Side-chain swaps in an antibody Fv against a halobacterial pyridoxamine 5'-phosphate oxidase N-terminal domain-containing protein

The antibody covers a largely acidic surface of this Halobacteria protein, made of several strands and the loops and helices beside them. All structures and changes in binding described here come from computation, not from measurement.

Target sequence: MEGSESNSESRGKQADDQLPGSDGEHEIQAELGTEERARRFYDSAMKESLTERMQSFIDDRIMFFLSTADGDGETDCSPRFGPKGFVNVLDEDRIAYPEYRGNGVQASLGNMRENPQATLLFVDWWETTVGLHVNGAVTLREDLPEAVDLTDVDKTKVWVELDVEEAYIHCAKHVPQLAIEEFSPPWGTDDMEAKKAGYFVDSESEPERATTE

Starting Fv sequences: VH: EVQLQESGPSLVKPSQTLSLTCSVTGDSSTNPSISWIRKFPGNKLEYMGYITSNGITEYHPSLKSRISITRDTSKNQYYLQLNSVTTEDTATYYCARRKLYYWGQGTSVTVSS VL: DIVLTQSPATLSVTPGDSVSLSCRASQSIQAQLHWYQQKSHESPRLLIKYATQSVSGIPSRFSGSGSGTDFTLSINSVETEDFGMYFCQQRFDYIYTFGGGTKLEIK

Computed backbone of the complex, before any changes:
């Protein structure tokens, strides 16, 4: 119990009592008796900025999972793929990647407008089997001169700039090691997208699926 | 966990260079991005600029011709240099993490002959 | 420069009153606005991040609202410890700017 000092409601003196994570996760830790293990993780593995190793890890990634929620807290999770380094590391506190306006379904951008928070979960499936969580606040920008668009897609885009609030490892223990059989990145073409638009539809004709996620 | 402390002279004469040090302590192997901010008499705050972990700097345009922010990563120290000061540079100077979540205590500087 | 205009400049209240402080930006800054409290002889303390997000260790009587150009800091049932200066700060540009402040004082 850390409530032995002056005003525990005051922000100015309680840095040691301020744990990362939600009240809910702290309650579960108390119920399961894992507070000390969680504290060690918060102290050693969870960072408020990207270490140099985390920055290099992101530079080498060709994919991440994007997690967003709308203004009501309803969640979405969507993979993003691109050439190595398509997520730009601008500095230890900022990363950015391009979103394209595609076929008009803009669930992730809409969520980020209503609730400007996101998680990018980077995974290395081929060598280390390590994942990296990057959580933070987003700014949507039409122009970001510091960033380089490596995907070479001739479509209107919006840069998602994330201000890093926390970054931490996803343990390799349960991530399988994979090999890439084929990586043909025809981003923005209609042929492959149209052929799979009706994959889960039970009809005689395939409806056009307008998804850009 | 990361703590910031400003140090330097409390009195500087006009036309001289103001030099301040921000000492960063805490058990961290990272080199944080550091911002310098000043508060004038009358409670006006001005963001002066920053230096990133890899040494990139950005400065407030009004100060660009006379400000320098540097660092010594071996000492975990960050430096503010402001050339050609006038009485209008009298202020309390703060260093902070670039996100401004954590501020030093501030150091008061008077520019007077 | 993005100019932040805070109003009122001074707000005199009795403990227990609920108050709202305004910050208006000269252009849209989306949600890129922080609120700070600064008491005499202290450093600024972060109260609200990104316009509406709570900060650990800050009493729940503080809340933020708004996006774009109009932002509000609300204090529900002001306590004597809340008197002092309040600043908004934009982080949309990499060179941040602050509002001129609102002084919250006892009536």
């Amino acid at each position: 119990m850390e409530g032995s000092e002056s005003n525990s409601e005051s922000r100015g003196k309680q840095a040691d009592d301020q744990l990362p994570g939600s009240d809910g996760e702290h309650e579960i830790q108390a119920e399961l008796g894992t507070e000390e293990r969680a504290r060690r993780f918060y102290d050693s593995a969870m960072k408020e900025s990207l270490t140099e190793r985390m920055q290099s890890f992101i530079d080498d990634r060709i994919m991440f999972f994007l997690s967003t929620a709308d203004g009501d807290g309803e969640t979405d999770c969507s993979p993003r793929f691109g050439p190595k380094g398509f997520v730009n590391v601008l500095d230890e506190d900022r990363i950015a990647y391009p979103e394209y306006r595609g076929n008009g379904v803009q669930a992730s951008l809409g969520n980020m407008r209503e609730n400007p928070q996101a998680t990018l979960l980077f995974v290395d499936w081929w060598e280390t089997t390590v994942g990296l969580h990057v959580n933070g606040a987003v700014t949507l920008r039409e122009d970001l001169p510091e960033a380089v668009d490596l995907t070479d897609v001739d479509k209107t885009k919006v840069w998602v700039e994330l201000d890093v609030e926390e970054a931490y490892i996803h343990c390799a223990k349960h991530v399988p090691q994979l090999a890439i059989e084929e990586f043909s990145p025809p981003w923005g073409t209609d042929d492959m997208e149209a052929k799979k638009a009706g994959y889960f539809v039970d009809s005689e004709s395939e409806p056009e699926r307008a998804t850009t996620e | 966990e990361v703590q910031l402390q400003e140090s330097g002279p409390s009195l500087v004469k006009p036309s001289q260079t103001l030099s301040l040090t921000c000492s960063v302590t805490g058990d961290s192997s990272t080199n944080p991005s550091i911002s310098w901010i000043r508060k004038f008499p009358g409670n006006k705050l001005e963001y002066m600029g920053y230096i990133t972990s890899n040494g990139i700097t950005e400065y407030h345009p009004s100060l660009k011709s006379r400000i320098s922010i540097t660092r010594d990563t071996s000492k975990n120290q960050y430096y503010l240099q402001l050339n050609s000061v006038t009485t209008e540079d009298t202020a309390t100077y703060y260093c902070a993490r670039r996100k401004l979540y954590y501020w030093g205590q501030g150091t008061s500087v008077t520019v007077s002959s | 420069d993005i100019v932040l205009t805070q109003s009122p400049a001074t707000l005199s209240v009795t403990p227990g009153d609920s108050v709202s402080l305004s910050c208006r930006a000269s252009q849209s800054i989306q949600a890129q606005l922080h609120w700070y409290q600064q008491k005499s002889h202290e450093s600024p303390r972060l109260l609200i991040k990104y316009a509406t997000q709570s900060v650990s260790g800050i009493p729940s009587r503080f809340s933020g609202s708004g996006s774009g150009t109009d932002f509000t800091l609300s204090i529900n049932s002001v306590e004597t410890e809340d008197f002092g200066m309040y600043f908004c700060q934009q982080r949309f540009d990499y060179i941040y700017t602050f509002g001129g402040g609102t002084k919250l004082e006892i009536k």

Binder residues are marked HC (heavy chain) or LC (light chain) and numbered sequentially along each chain, not by an antibody scheme. At the start, the HC faces target Glu48, Asp91 to Arg94 and Glu165, while the LC lies across target Ala137 to Arg141, Asp163 and Glu165. Each candidate is made from the current lead, initially the starting Fv, and compared with it.

HC Y101N leaves predicted binding about unchanged. In CDR-H3, HC Tyr101 hydrogen-bonds to and rests against target Glu165, whereas the shorter asparagine only grazes target Glu48. The Fv shifts and LC Tyr94 gains contact with target Glu161, which may offset the loss. The starting Fv remains the lead.

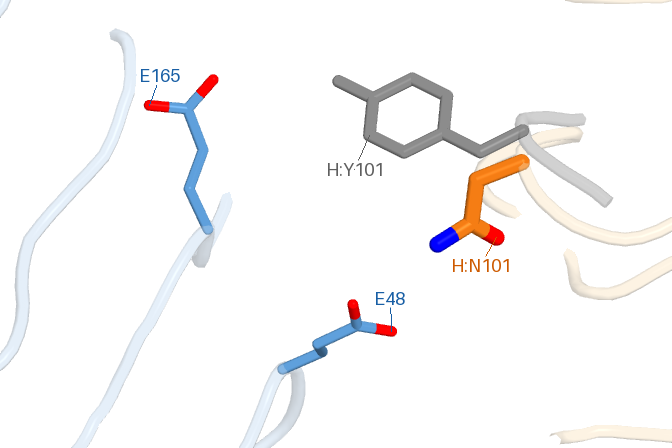
HC Y101N with target Glu48 and Glu165, showing the old side chain in gray, the new one in orange and target residues in blue. Throughout, dashed lines are the polar contacts of just the one model drawn; some don't hold up in repeat predictions, and the text doesn't count them.

The candidate HC Y102F + LC F92T is predicted to bind more weakly and is set aside. Without its hydroxyl, HC Phe102 in CDR-H3 loses the hydrogen bond and most contact with target Glu48. In CDR-L3, LC Thr92 keeps the backbone hydrogen bond to target Arg141 but lacks the ring that lay on target Thr139. Either loss could be responsible.

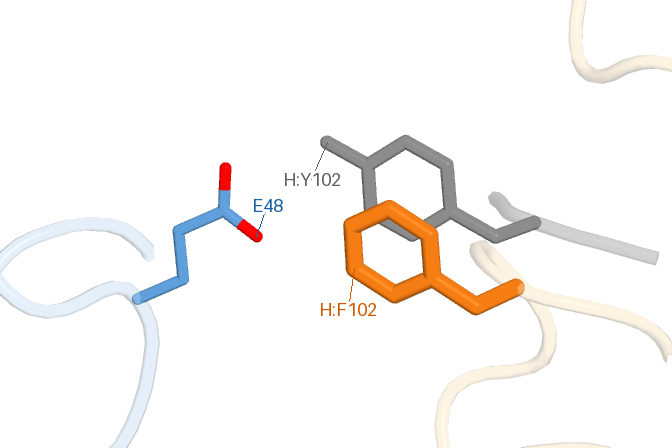
HC Y102F with target Glu48.

With HC I56L + LC F92Y, predicted binding is essentially unchanged, and the lead stands. HC position 56 in CDR-H2 makes no lasting target contact with either residue. LC Tyr92 reproduces the phenylalanine's contacts with target Thr139 and Arg141, suggesting that either ring suits this site.

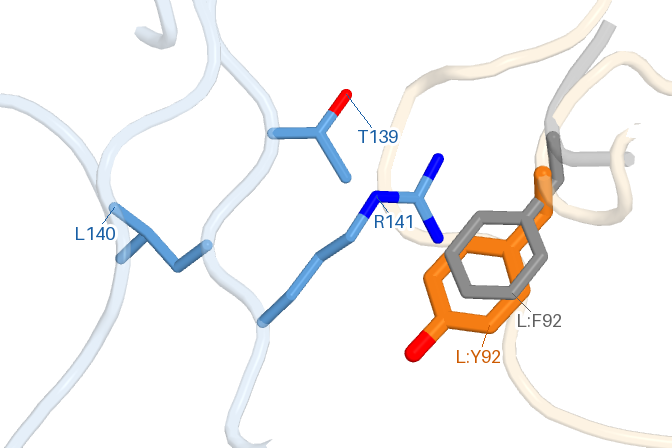
LC F92Y with target Thr139, Leu140 and Arg141.

LC V55A + S56R, in CDR-L2, is expected to have little effect on affinity and is not kept. LC position 55 stays off the target. LC Ser56 only brushes target Gln18, whereas arginine lies against Gln18 and Pro20 and forms salt bridges with Glu48 and Glu166. The contacts do not explain why this charge pairing brings no gain.

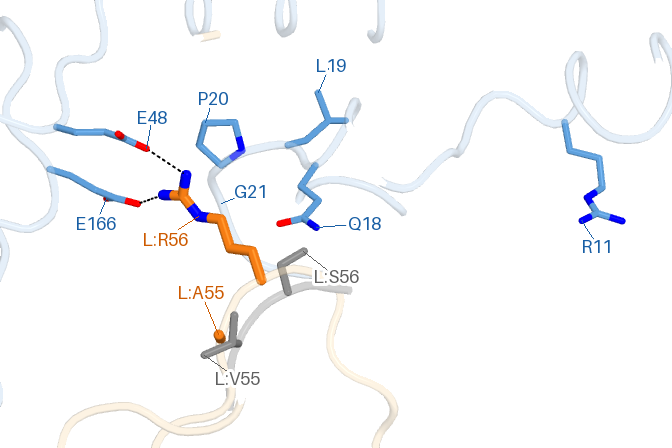
LC V55A + S56R with target Gln18, Pro20, Glu48, Glu166 and nearby residues.

HC E58Y + LC A31F is predicted to bind more tightly and becomes the current lead. In CDR-H2, a glutamate with no steady contact gives way to a tyrosine that hydrogen-bonds to target Glu146. In CDR-L1, LC Ala31 scarcely reaches target Pro116, but phenylalanine settles against both Glu114 and Pro116. Added buried surface, the hydrogen bond and one less negative charge could all help, and the swaps are not tested separately.

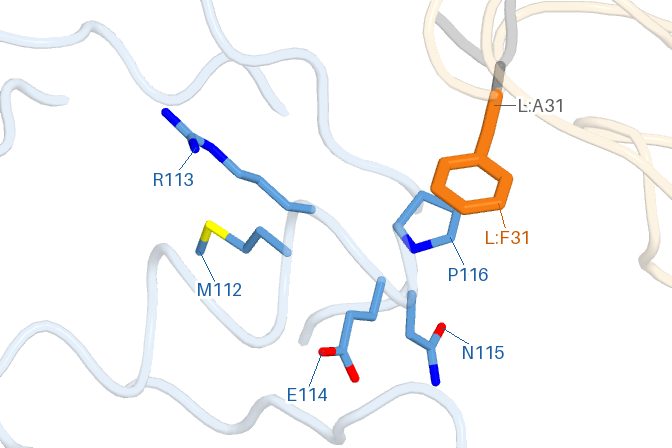
LC A31F with target Met112 to Pro116.

Predicted binding stays much the same after LC I95V, which is not retained. Neither side chain at this CDR-L3 position engages the target, and LC Tyr94 loses its packing against target Glu146 at no evident cost.

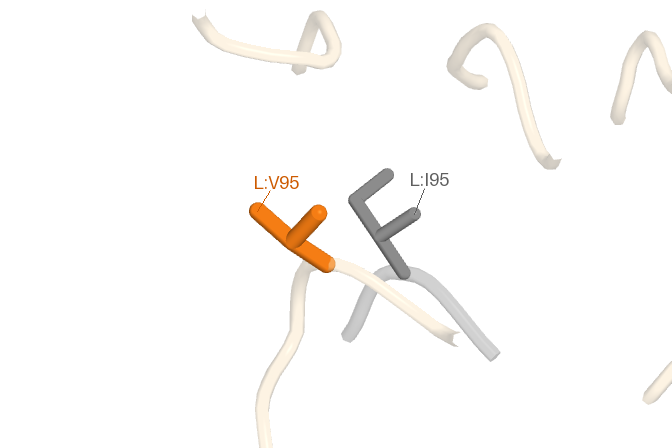
LC I95V, with no target residue near enough to draw.

HC T30D + I34K, in CDR-H1, is expected to enhance affinity, and both swaps are carried forward. HC Thr30 hydrogen-bonds to target Glu52; aspartate instead bonds to that residue's backbone and rests on target Thr51, although it brings like charges together. HC position 34 has no steady target contact before or after. As the Fv shifts, HC Lys99 regains a salt bridge with target Asp93, while HC Tyr58 and LC Tyr94 lose hydrogen bonds to target Glu146. These mixed changes leave the source of the gain uncertain.

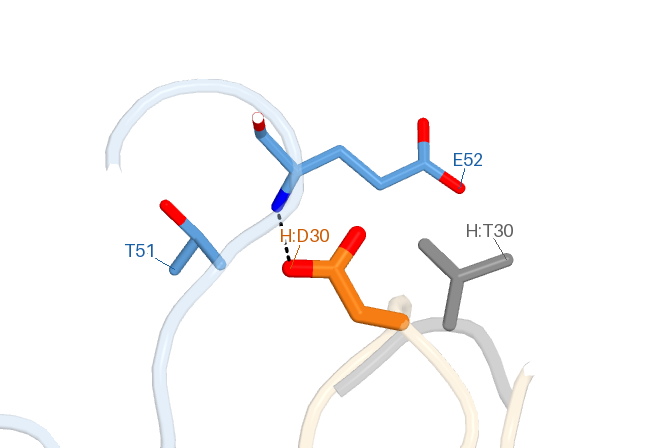
HC T30D with target Thr51 and Glu52.

For HC R98M + Y101V, both in CDR-H3, predicted binding is reduced, so the lead is kept. HC Arg98 forms salt bridges with target Asp91 and Asp93, which neutral methionine cannot replace. HC Val101 gives up the tyrosine's contacts with target Glu165, and LC Tyr50 loses its hydrogen bond there too. Since asparagine was tolerated at HC position 101, the arginine is the likelier cause.

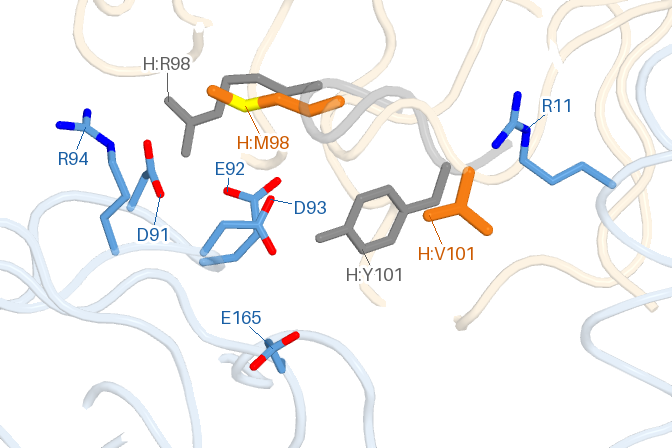
HC R98M + Y101V with target Asp91 to Arg94 and Glu165.

HC P32L + R98L is expected to reduce affinity and is dropped. In CDR-H1, HC Leu32 sits against target Ser49 and Glu92, which proline hardly reaches. HC Leu98, however, only skims target Asp91 and Asp93, and the new packing apparently cannot repay the lost salt bridges.

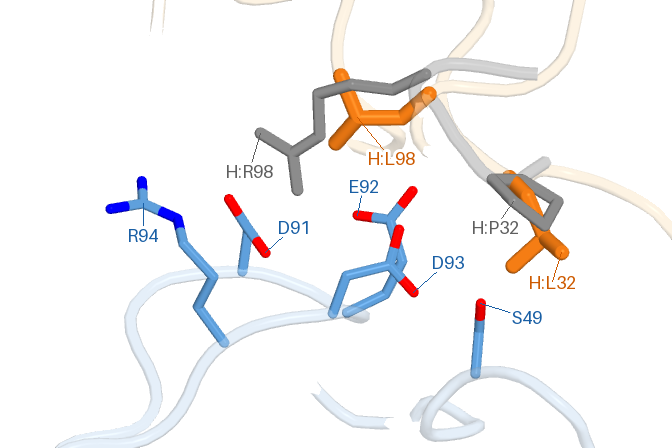
HC P32L + R98L with target Ser49 and Asp91 to Arg94.

With HC L100G, predicted binding is improved, giving a new lead. Neither residue at this CDR-H3 position holds a target contact, so the effect is presumably indirect, perhaps through greater backbone freedom. Hydrogen bonds form from the HC Ser53 backbone to target Glu92, from HC Tyr58 to target Glu146 and from LC Gln32 to target Asp163. In exchange, HC Tyr102 leaves target Glu48, and LC Arg91 loses its salt bridge with target Asp163.

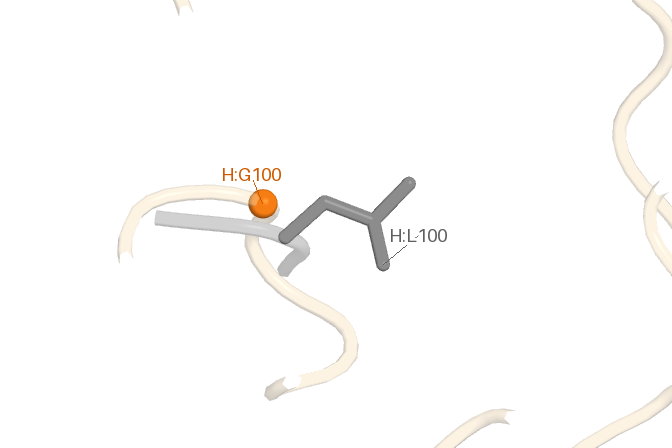
HC L100G, with no target residue near enough to draw.

HC S33T makes no appreciable difference to predicted binding and is not adopted. Threonine preserves the backbone and side-chain hydrogen bonding between this CDR-H1 position and target Glu92, as befits another small hydroxyl residue. Nearby, HC Pro32 gains contact with that glutamate as HC Ser53 loses some.

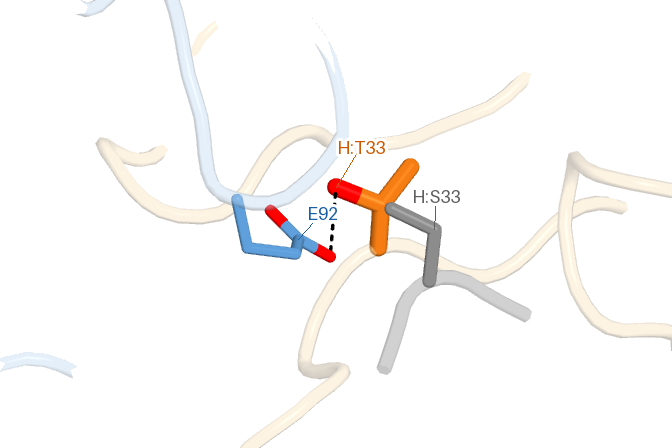
HC S33T with target Glu92.

The single swap HC R98L is predicted to bind more weakly, leaving the lead in place. The salt bridges to target Asp91 and Asp93 disappear, as do hydrogen bonds from HC Tyr101 and LC Tyr50 to target Glu165. This candidate isolates the arginine's contribution, and suggests that pairing with the aspartates outweighs any repulsion from nearby target Arg94.

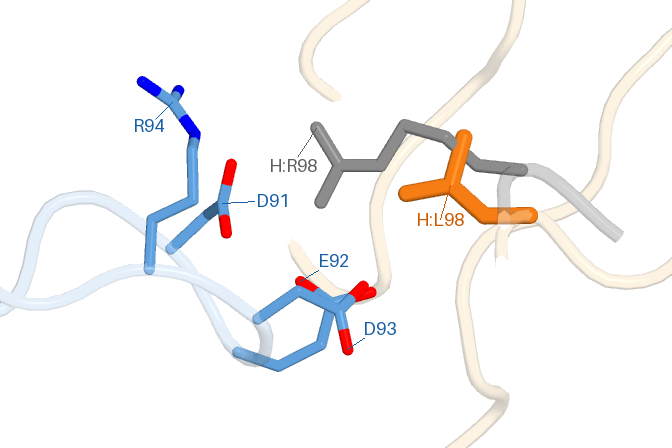
HC R98L with target Asp91 to Arg94.

Predicted binding is reduced by HC T52E, which is discarded. HC Thr52 in CDR-H2 rests against target Asp91. Glutamate keeps that contact and gains a salt bridge with target Arg94, but crowding a carboxylate against Asp91 probably costs more than the bridge returns.

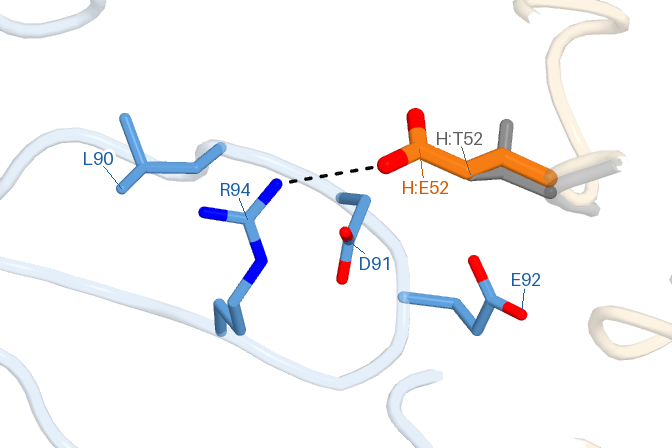
HC T52E with target Leu90, Asp91, Glu92 and Arg94.

HC Y101K + LC Q32Y is expected to reduce affinity sharply and is not taken further. In the lead, HC Tyr101 hydrogen-bonds to target Glu165, and LC Gln32 in CDR-L1 to target Thr139 and Asp163. The candidate yields no reliable bound structure, so its contacts cannot be read. A bulky ring may not fit the glutamine's site, but the lysine could also be responsible.

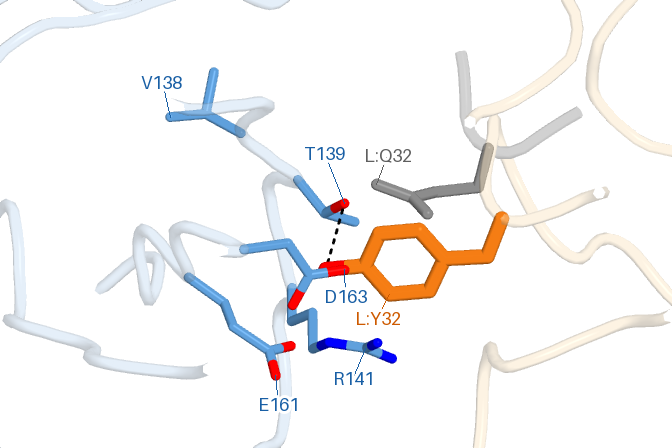
LC Q32Y with target Thr139, Asp163 and nearby residues.

LC K49N, a framework swap, leaves predicted binding about level and is not kept. The lysine's salt bridge with target Glu165 dwindles to a glancing contact. Other residues may compensate: HC Tyr101 packs against that glutamate, while HC Tyr102 and LC Gln53 hydrogen-bond to target Glu48 and Gln117, respectively.

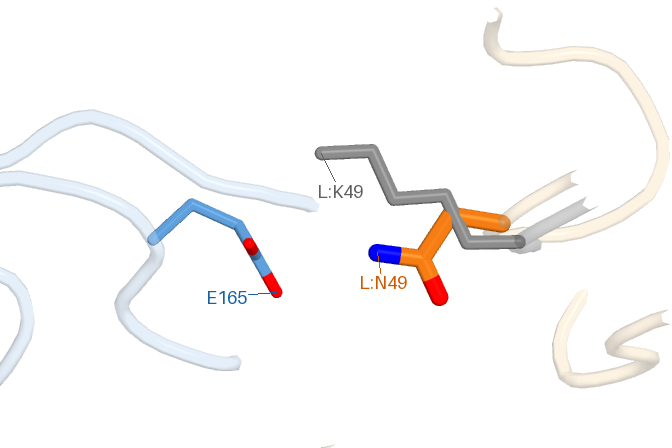
LC K49N with target Glu165.

After HC S53G, predicted binding is practically unchanged, as is the lead. Glycine at this CDR-H2 position loses the serine's side-chain contacts with target Glu92 but retains the backbone hydrogen bond. The Fv shifts, and a new salt bridge between HC Asp30 and target Lys47 may make up the difference.

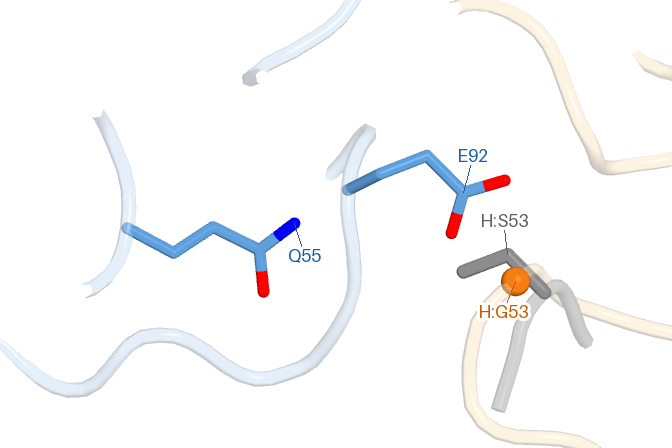
HC S53G with target Gln55 and Glu92.

HC Y58L + LC S56E is predicted to bind about as tightly as the current lead and does not replace it. HC Leu58 gives up the hydrogen bond to target Glu146. LC Glu56, unlike the loosely touching serine, hydrogen-bonds through its backbone to target Gln18, but it also approaches the like-charged target Asp23. These effects may be small or may cancel.

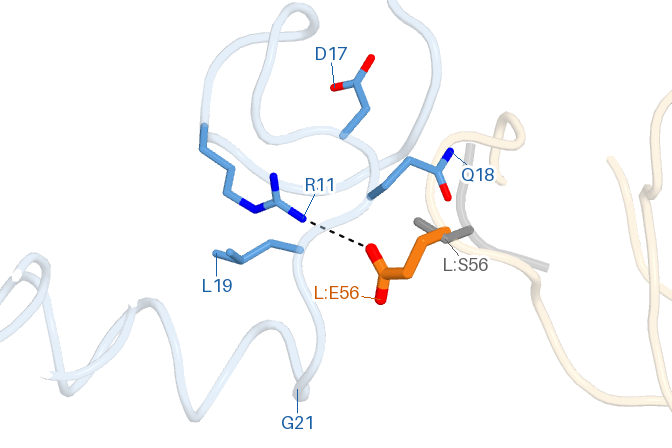
LC S56E with target Gln18 and nearby residues.

The best design overall carries HC T30D + I34K + E58Y + L100G and LC A31F. It is predicted to bind far more tightly than the starting Fv, with a confidently modelled interface.

Final Fv sequences: VH: EVQLQESGPSLVKPSQTLSLTCSVTGDSSDNPSKSWIRKFPGNKLEYMGYITSNGITYYHPSLKSRISITRDTSKNQYYLQLNSVTTEDTATYYCARRKGYYWGQGTSVTVSS VL: DIVLTQSPATLSVTPGDSVSLSCRASQSIQFQLHWYQQKSHESPRLLIKYATQSVSGIPSRFSGSGSGTDFTLSINSVETEDFGMYFCQQRFDYIYTFGGGTKLEIK

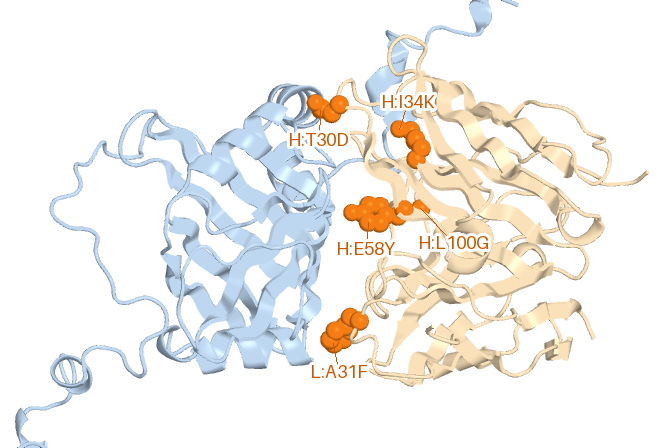
The final complex, with the target in pale blue, the binder in pale orange and side chains that differ from the start as orange spheres.

On this target, the predictions favor arginine at HC position 98, facing target Asp91 and Asp93, and glycine over leucine at HC position 100. HC Arg97 and Lys99, never varied, also pair with target Glu48 and Asp93. Serine or threonine at HC position 33 suits target Glu92. On the LC, the favored designs have aromatic rings at position 31, over target Arg113, Glu114 and Pro116, and at position 92, over target Thr139, with Gln32 and Tyr50 hydrogen-bonding to the acidic strand. Support for LC Phe31 and for HC Asp30, Lys34 and Tyr58 comes only from paired swaps.

The predictions disfavor a hydrophobic replacement for HC Arg98 and a glutamate at HC position 52, beside target Asp91. The pairs HC Y102F + LC F92T and especially HC Y101K + LC Q32Y are also best avoided. Charge pairing appears to matter at particular sites: neither adding salt bridges at LC position 56 nor removing one at LC position 49 appreciably changes predicted binding.